Engineer: The target is the HPr family phosphocarrier protein from Pygmaiobacter massiliensis.

Target sequence: MQQFSCTLADPEGLHARPAGKLVSLACSYASVIELHKAEKTANCRRLFALLSLCVRSGEPITFTAEGEDEEAAIAALRAFVLTLS

Starting minibinder: DDEKEKEEILELLEELLEESEDLDEKKFKEAVEKFAKALKKIVKKIADSEKFEKLDAQFLKEIEKEDEKGDEDGDAKLFKIMIRLLIKFVKQIN

Co-folded model of the target and the binder:
Amino acid sequence: MQQFSCTLADPEGLHARPAGKLVSLACSYASVIELHKAEKTANCRRLFALLSLCVRSGEPITFTAEGEDEEAAIAALRAFVLTLS
Amino acid sequence: DDEKEKEEILELLEELLEESEDLDEKKFKEAVEKFAKALKKIVKKIADSEKFEKLDAQFLKEIEKEDEKGDEDGDAKLFKIMIRLLIKFVKQIN
Repeated sequence: MQQFSCTLADPEGLHARPAGKLVSLACSYASVIELHKAEKTANCRRLFALLSLCVRSGEPITFTAEGEDEEAAIAALRAFVLTLS
Repeated sequence: DDEKEKEEILELLEELLEESEDLDEKKFKEAVEKFAKALKKIVKKIADSEKFEKLDAQFLKEIEKEDEKGDEDGDAKLFKIMIRLLIKFVKQIN
């Protein structure tokens, strides 16, 4: 299992457009990618589950990836988060 | 009672749809917060992931269309589409 903790710089947080991009990214990897905010978790392949987390700008979140391509998935997630700033 | 919660969710979503027709930045942020509350209720009540995946797929398709256009108004349009899809979805659950 790989994990990556961060905050989103986008002033609107994880709104519909970046959430959709995150879903597309998660679907391109065999690994199970989950987003954790506090005690809540959402599978990153589930768009409306991600939106329900209400991730705001600056809130600490953690991505986890577990599977055969988990290292590549985490690297892609790091790059993805950088594109949101 | 499930029937009551479904009606409450539908009323909130219909209200959001009407509000989405006249959004400025402040109203948009308020609408997003109301939407998040409704969405939490929907996600919590639904165990059937297959129906939820179909909803996800429909909305992802709309996001891709708006990204191809590069339209700056796309976020507001996507918000309206999202609300309409959720209304349709909630009406179909029992």

Analyst: All structures and outcomes here are computed predictions, not measurements.

Engineer: The first variant swaps the binder's V to Y at position 43, F to E at 52, E to W at 66 and L to M at 86. What do the originals touch?

Analyst: F52 rests on target R46 and F48, and L86 on F48. V43 grazes target F48 and S52, and E66 grazes R17. The variant is predicted to bind far worse, with no reliable placement, and no single swap can be blamed. The start remains the template, our best design so far.

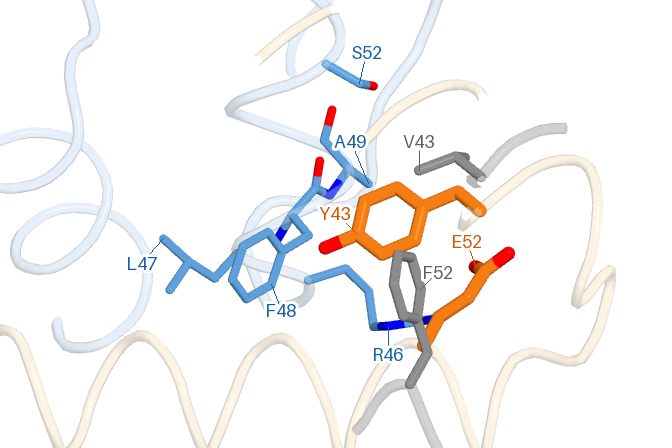
F to E at 52 and V to Y at 43, overlaid on the template's pose near target R46, F48 and S52, with old side chains gray, new ones orange and target residues blue. Each close-up shows one of several predicted models, with close polar atoms joined by dashes; the text follows the consensus of the predictions, so the two can differ.

Engineer: What about E to Q at position 33, A to V at 36, F to L at 52 and L to D at 86?

Analyst: E33 forms a salt bridge with target R56, A36 meets C54, and F52 and L86 both touch F48. The modelled interface deteriorates sharply. Losing a charge pair while putting a carboxylate beside an aromatic ring could be costly.

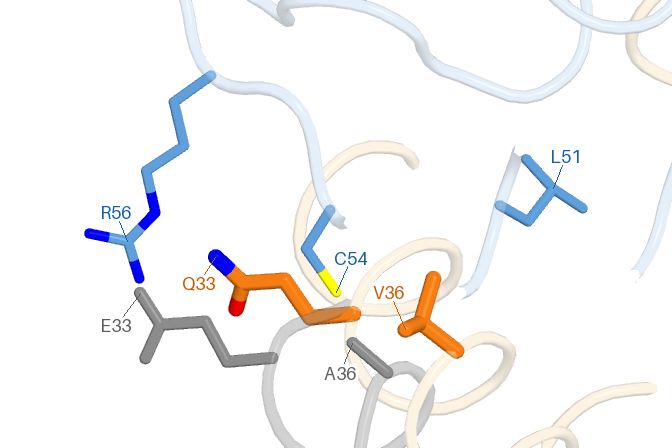
A to V at 36 and E to Q at 33, by target C54 and R56.

Engineer: And K to Q at position 40 with D to S at 75?

Analyst: Binder K40 touches target S52, close to the target's own K40. D75 pairs with target R17 but lies near negative E12. Predicted binding is about the same, so the template stays. Q40 hydrogen-bonds to target K40 and the S52 backbone, and S75 to E12. Relieving two repulsions may offset the lost salt bridge.

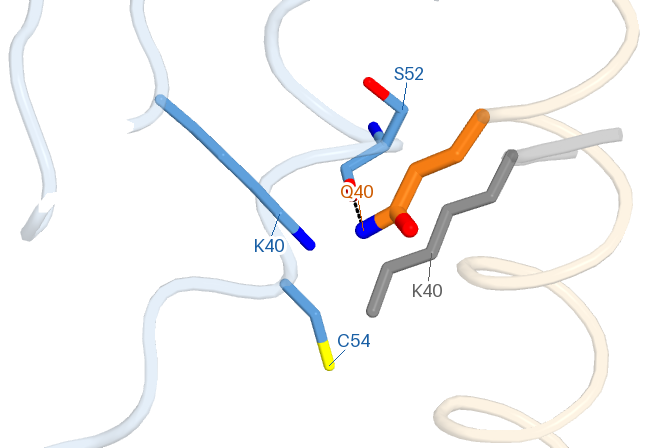
K to Q at 40, by target K40 and S52.

Engineer: Next, L to F at position 39, D to L at 56, F to W at 59 and L to F at 60?

Analyst: L39 covers target F48, L51 and S52; F59 covers A16, L47 and F48; L60 covers G20, V23 and L47. D56 pairs with target R46 and hydrogen-bonds to the backbone of L47 and F48. This is predicted to bind far worse. Leucine cannot accept those bonds, and three larger side chains may crowd the interface.

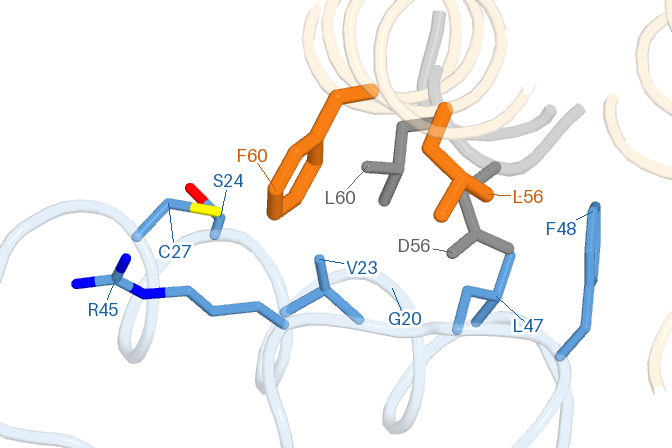
D to L at 56 and L to F at 60, by target V23, L47 and F48.

Engineer: Suppose L to F at position 60 comes with E to P at 66?

Analyst: L60 lies against target G20, V23 and L47, while E66 only brushes R17. The modelled interface deteriorates severely. The ring may not fit, or proline may disrupt the binder's third helix.

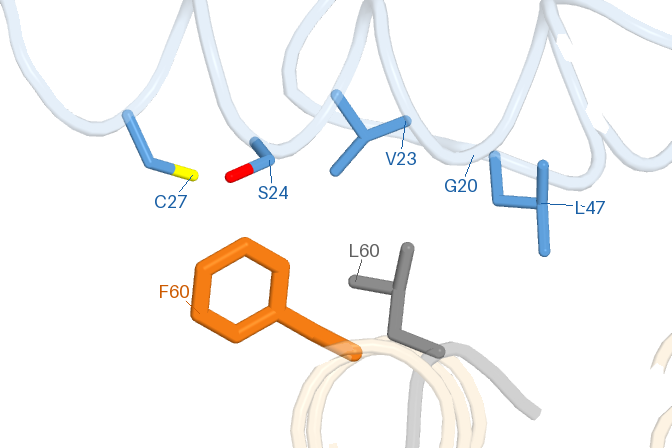
L to F at 60, by target G20, V23 and L47.

Engineer: How about V to W at position 43, D to Y at 56, D to E at 75 and L to F at 86?

Analyst: V43 and L86 border target F48, D56 holds the backbone there, and D75 pairs with R17. Predicted binding is much worse, with no dependable pose. All four swaps add bulk, and tyrosine probably cannot reproduce aspartate's backbone bonds.

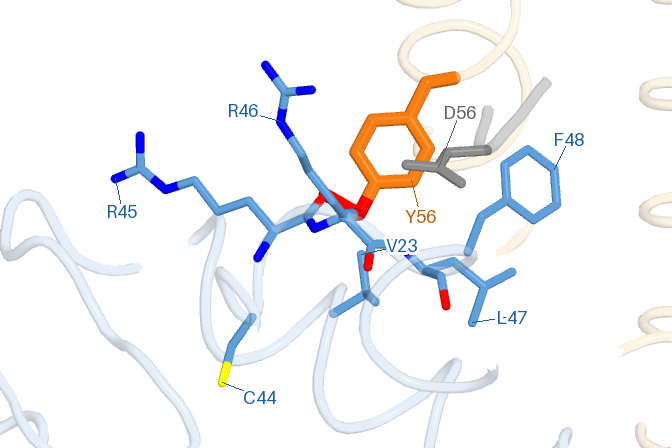
D to Y at 56, by target R46, L47 and F48.

Engineer: Take F to Y at position 28, F to N at 35, S to V at 49 and D to T at 56.

Analyst: Besides D56's bonds, there is little contact: F28 skims target E12, S49 skims R46, and F35 has no steady partner. The modelled interface deteriorates greatly. Threonine lacks the carboxylate, and asparagine at 35 might weaken the binder's core.

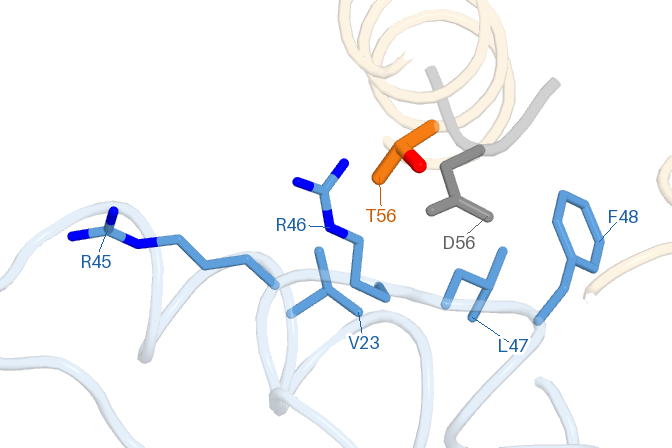
D to T at 56, by target R46, L47 and F48.

Engineer: And V to G at position 43, D to S at 56, F to L at 59 and L to H at 86?

Analyst: All four originals surround target F48, V43 only loosely. This variant is predicted to bind far worse. Removing the acid at 56 is again a suspect, though never an isolated one.

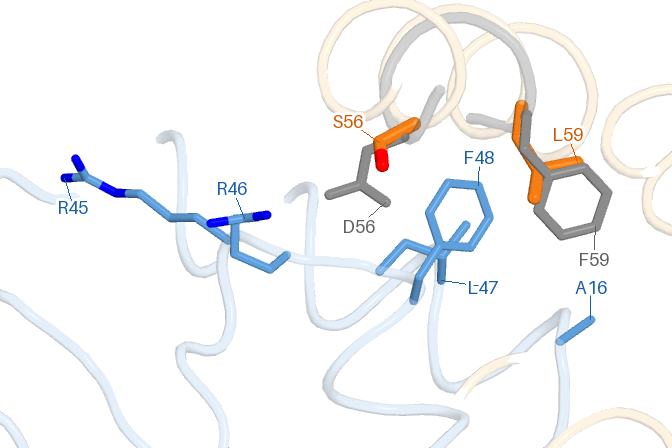
D to S at 56 and F to L at 59, by target A16, L47 and F48.

Engineer: What happens with I to H at position 63 and L to Q at 86?

Analyst: I63 sits on target A16, and L86 on F48. The modelled interface deteriorates badly. Both swaps put polar groups against nonpolar surface, which likely costs hydrophobic packing.

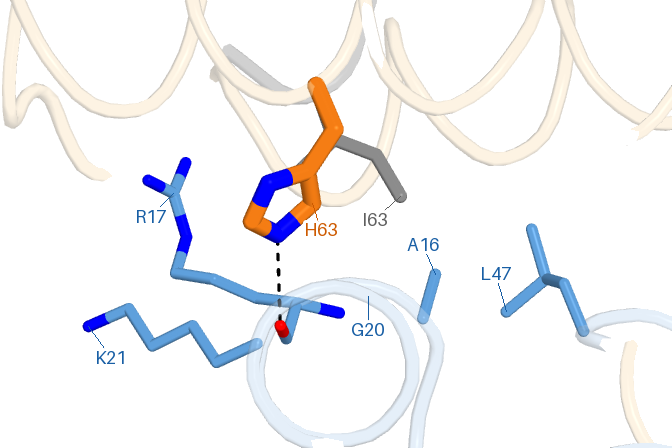
I to H at 63, by target A16, G20 and L47.

Engineer: Now A to Y at position 36 and F to E at 52?

Analyst: A36 contacts target C54, and F52 spans R46 and F48. Predicted binding is essentially unchanged, and neither swap is kept. Y36 also reaches target L51, while E52 gives up F48 and forms a salt bridge with R46. These gains and losses may cancel, and glutamate at 52 seems unlikely to explain the first variant alone.

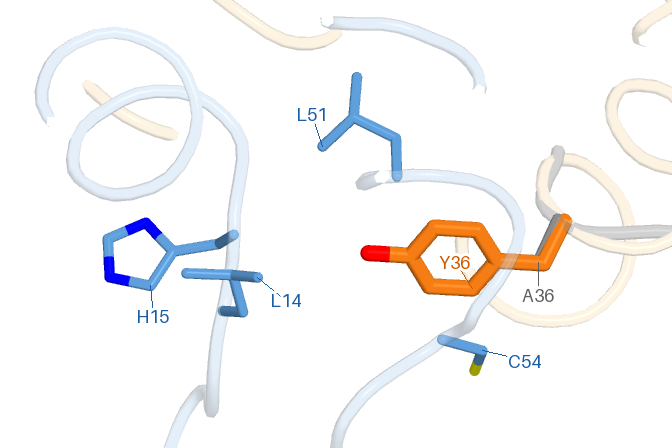
A to Y at 36, by target L51 and C54.

Engineer: What of D to Q at position 75 and M to R at 82?

Analyst: D75 pairs with target R17, and M82 leans on F48. The variant is predicted to bind far worse. Since an earlier variant tolerates losing the acid at 75, burying arginine's charge beside target F48 is the likelier cause.

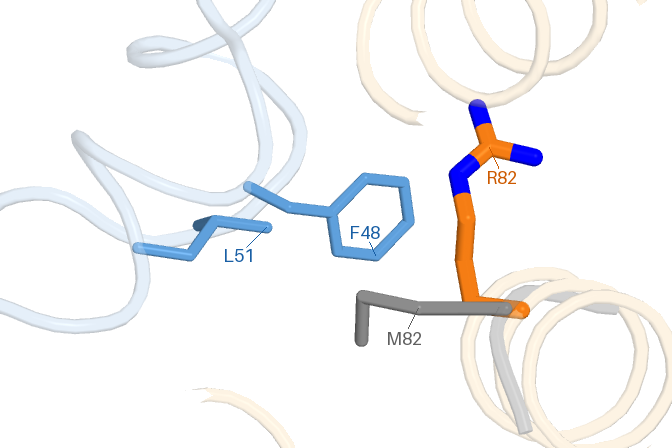
M to R at 82, overlaid on the template's pose by target F48 and L51.

Engineer: Consider L to V at position 55, L to W at 60, D to Q at 67 and D to S at 75.

Analyst: L55 touches target F48, L60 lies by G20, V23 and L47, and both aspartates pair with R17. The modelled interface deteriorates steeply. Target R17 loses both acidic partners, and another aromatic ring at 60 may be too big.

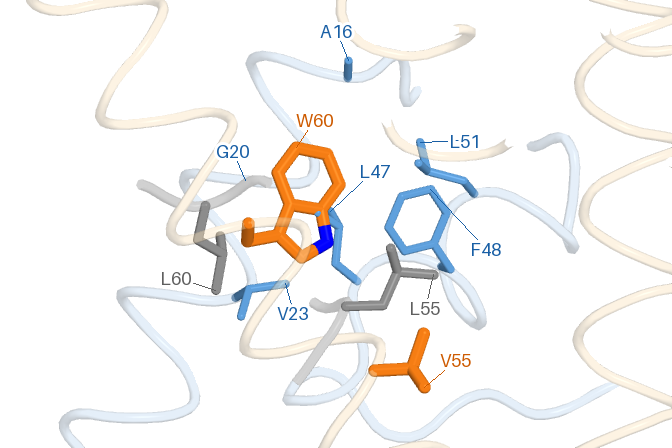
L to W at 60 and L to V at 55, overlaid on the template's pose by target V23, L47 and F48.

Engineer: Then K to P at position 40, L to F at 55, F to H at 59 and L to F at 86?

Analyst: Binder K40 meets target S52, and the other three all contact F48. Predicted binding is far worse, with no trustworthy pose. Proline could distort the binder's second helix, and the other swaps reshape the pocket holding target F48.

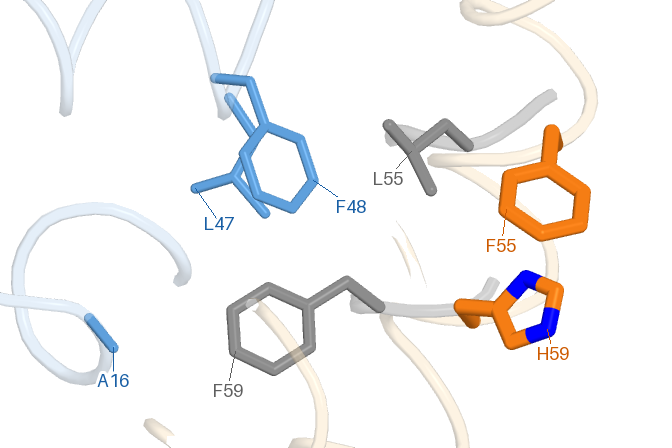
F to H at 59 and L to F at 55, overlaid on the template's pose by target L47 and F48.

Engineer: How about F to L at position 28 and F to Y at 59?

Analyst: F28 hardly reaches target E12, while F59 covers A16, L47 and F48. The modelled interface improves, making this the template. Y59 keeps those contacts and adds target L51, and L28 has no steady partner. The extra reach may help, but either swap could be responsible.

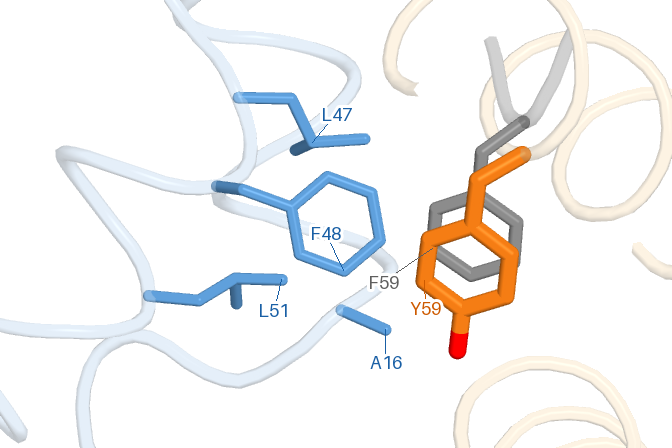
F to Y at 59, by target A16, L47, F48 and L51.

Engineer: And E to Q at position 53 with D to E at 56?

Analyst: E53 brushes target R46, and D56 bonds to the backbone of L47 and F48. Predicted binding holds level, so the template stays. E56 keeps both backbone bonds and pairs with target R46, which Q53 also touches, while Y59 loses L51. This suggests the carboxylate matters more than its side chain's length.

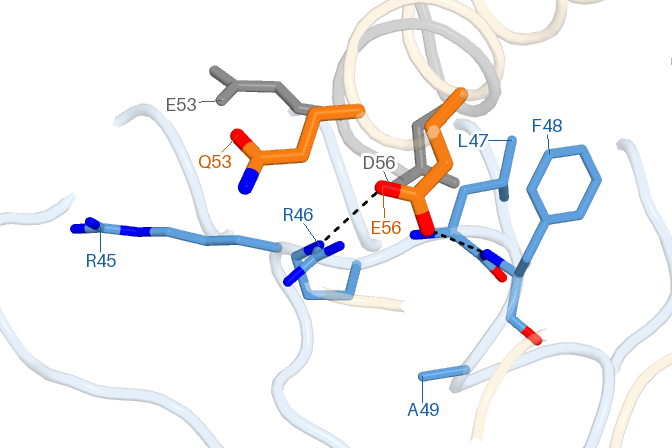
D to E at 56 and E to Q at 53, by target R46, L47 and F48.

Engineer: What about V to N at position 32 and Y to M at 59?

Analyst: V32 has no steady contact, and Y59 touches target A16, L47, F48 and L51. This is predicted to bind better and becomes the template. N32 just grazes target E12, and M59 touches only L47 and F48. Contacts alone don't explain the gain, though flexible methionine may fit more comfortably.

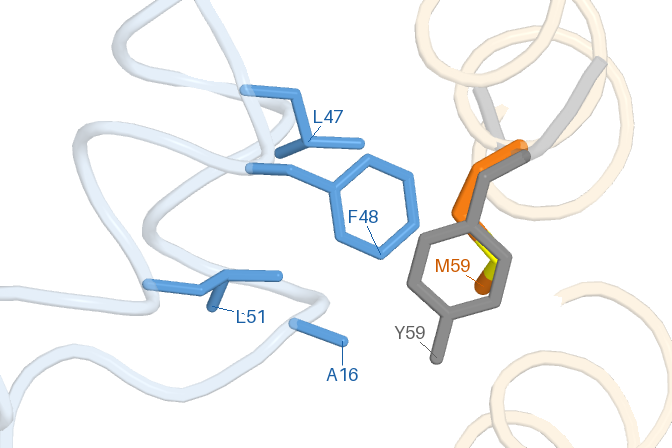
Y to M at 59, by target L47 and F48.

Engineer: Suppose M to F at position 59 comes with D to E at 73?

Analyst: M59 rests on target L47 and F48, while D73, in a binder loop, has no regular partner. The modelled interface deteriorates, and the template stays. F59 adds target A16, and E73 still has no partner. That points to methionine suiting 59 better than phenylalanine, although the loop swap could contribute.

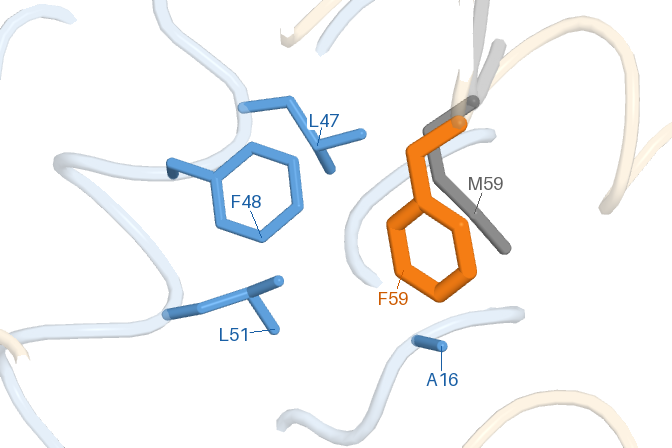
M to F at 59, by target A16, L47 and F48.

Engineer: Next, E to A at position 5, K to P at 29, V to G at 43 and F to I at 52?

Analyst: E5 and V43 have no steady contact here, K29 skims target P11, and F52 touches F48. Predicted binding is better, and all four swaps enter the template. I52 keeps target F48, G43 grazes it, and A5 and P29 make no lasting contact. Binder E33 gains target C54 and A36 gains S52, while D56 loses its salt bridge to R46. Smaller side chains around target F48 may let the binder settle differently, but no swap is isolated.

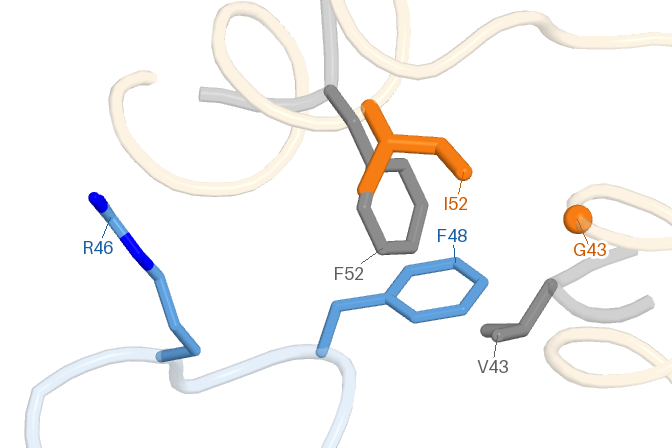
F to I at 52 and V to G at 43, by target R46 and F48.

Engineer: And E to L at position 33, K to R at 40, I to V at 52 and I to V at 63?

Analyst: E33 pairs with target R56 and touches C54. Binder K40 meets target S52, I52 meets F48, and I63 spans A16, G20 and L47. The variant is predicted to bind worse. L33 loses target R56, and V63 keeps only A16. V52 still touches target F48, and R40 bonds to the S52 backbone but remains near target K40. The lost salt bridge and thinner packing plausibly outweigh that bond.

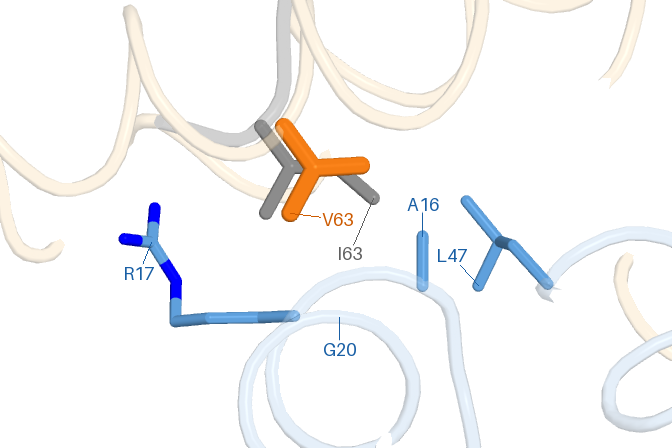
I to V at 63, by target A16, G20 and L47.

Engineer: Which design is best overall, and what does this target want?

Analyst: The template carrying A5, L28, P29, N32, G43, I52 and M59 is predicted to bind far better than the start, with a confidently modelled interface.

Final sequence: DDEKAKEEILELLEELLEESEDLDEKKLPEANEKFAKALKKIGKKIADSEKIEKLDAQMLKEIEKEDEKGDEDGDAKLFKIMIRLLIKFVKQIN

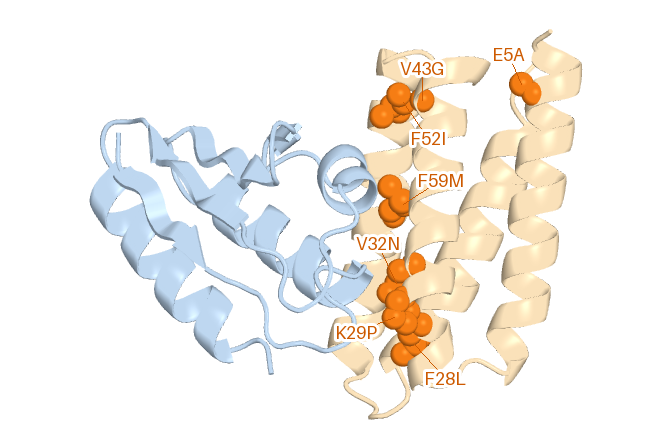
The final complex, with the target pale blue, the binder pale orange and side chains that differ from the start as orange spheres.

Analyst: The predictions favor a hydrophobic cradle for target L47 and F48, built from binder L39, I52, L55 and M59, with L60 and I63 extending toward target V23, G20 and A16. Binder position 56 appears to need a carboxylate, D or E, for the backbone of target L47 and F48. Around the edge, they favor acids facing arginines: binder E33 for target R56, and D67 and the more replaceable D75 for R17.

Most swaps come in groups, so the cautions are inferences. The predictions argue against aromatic rings at binder position 60, shorter or polar side chains at 63, and charged or polar ones at 82 and 86, beside target F48.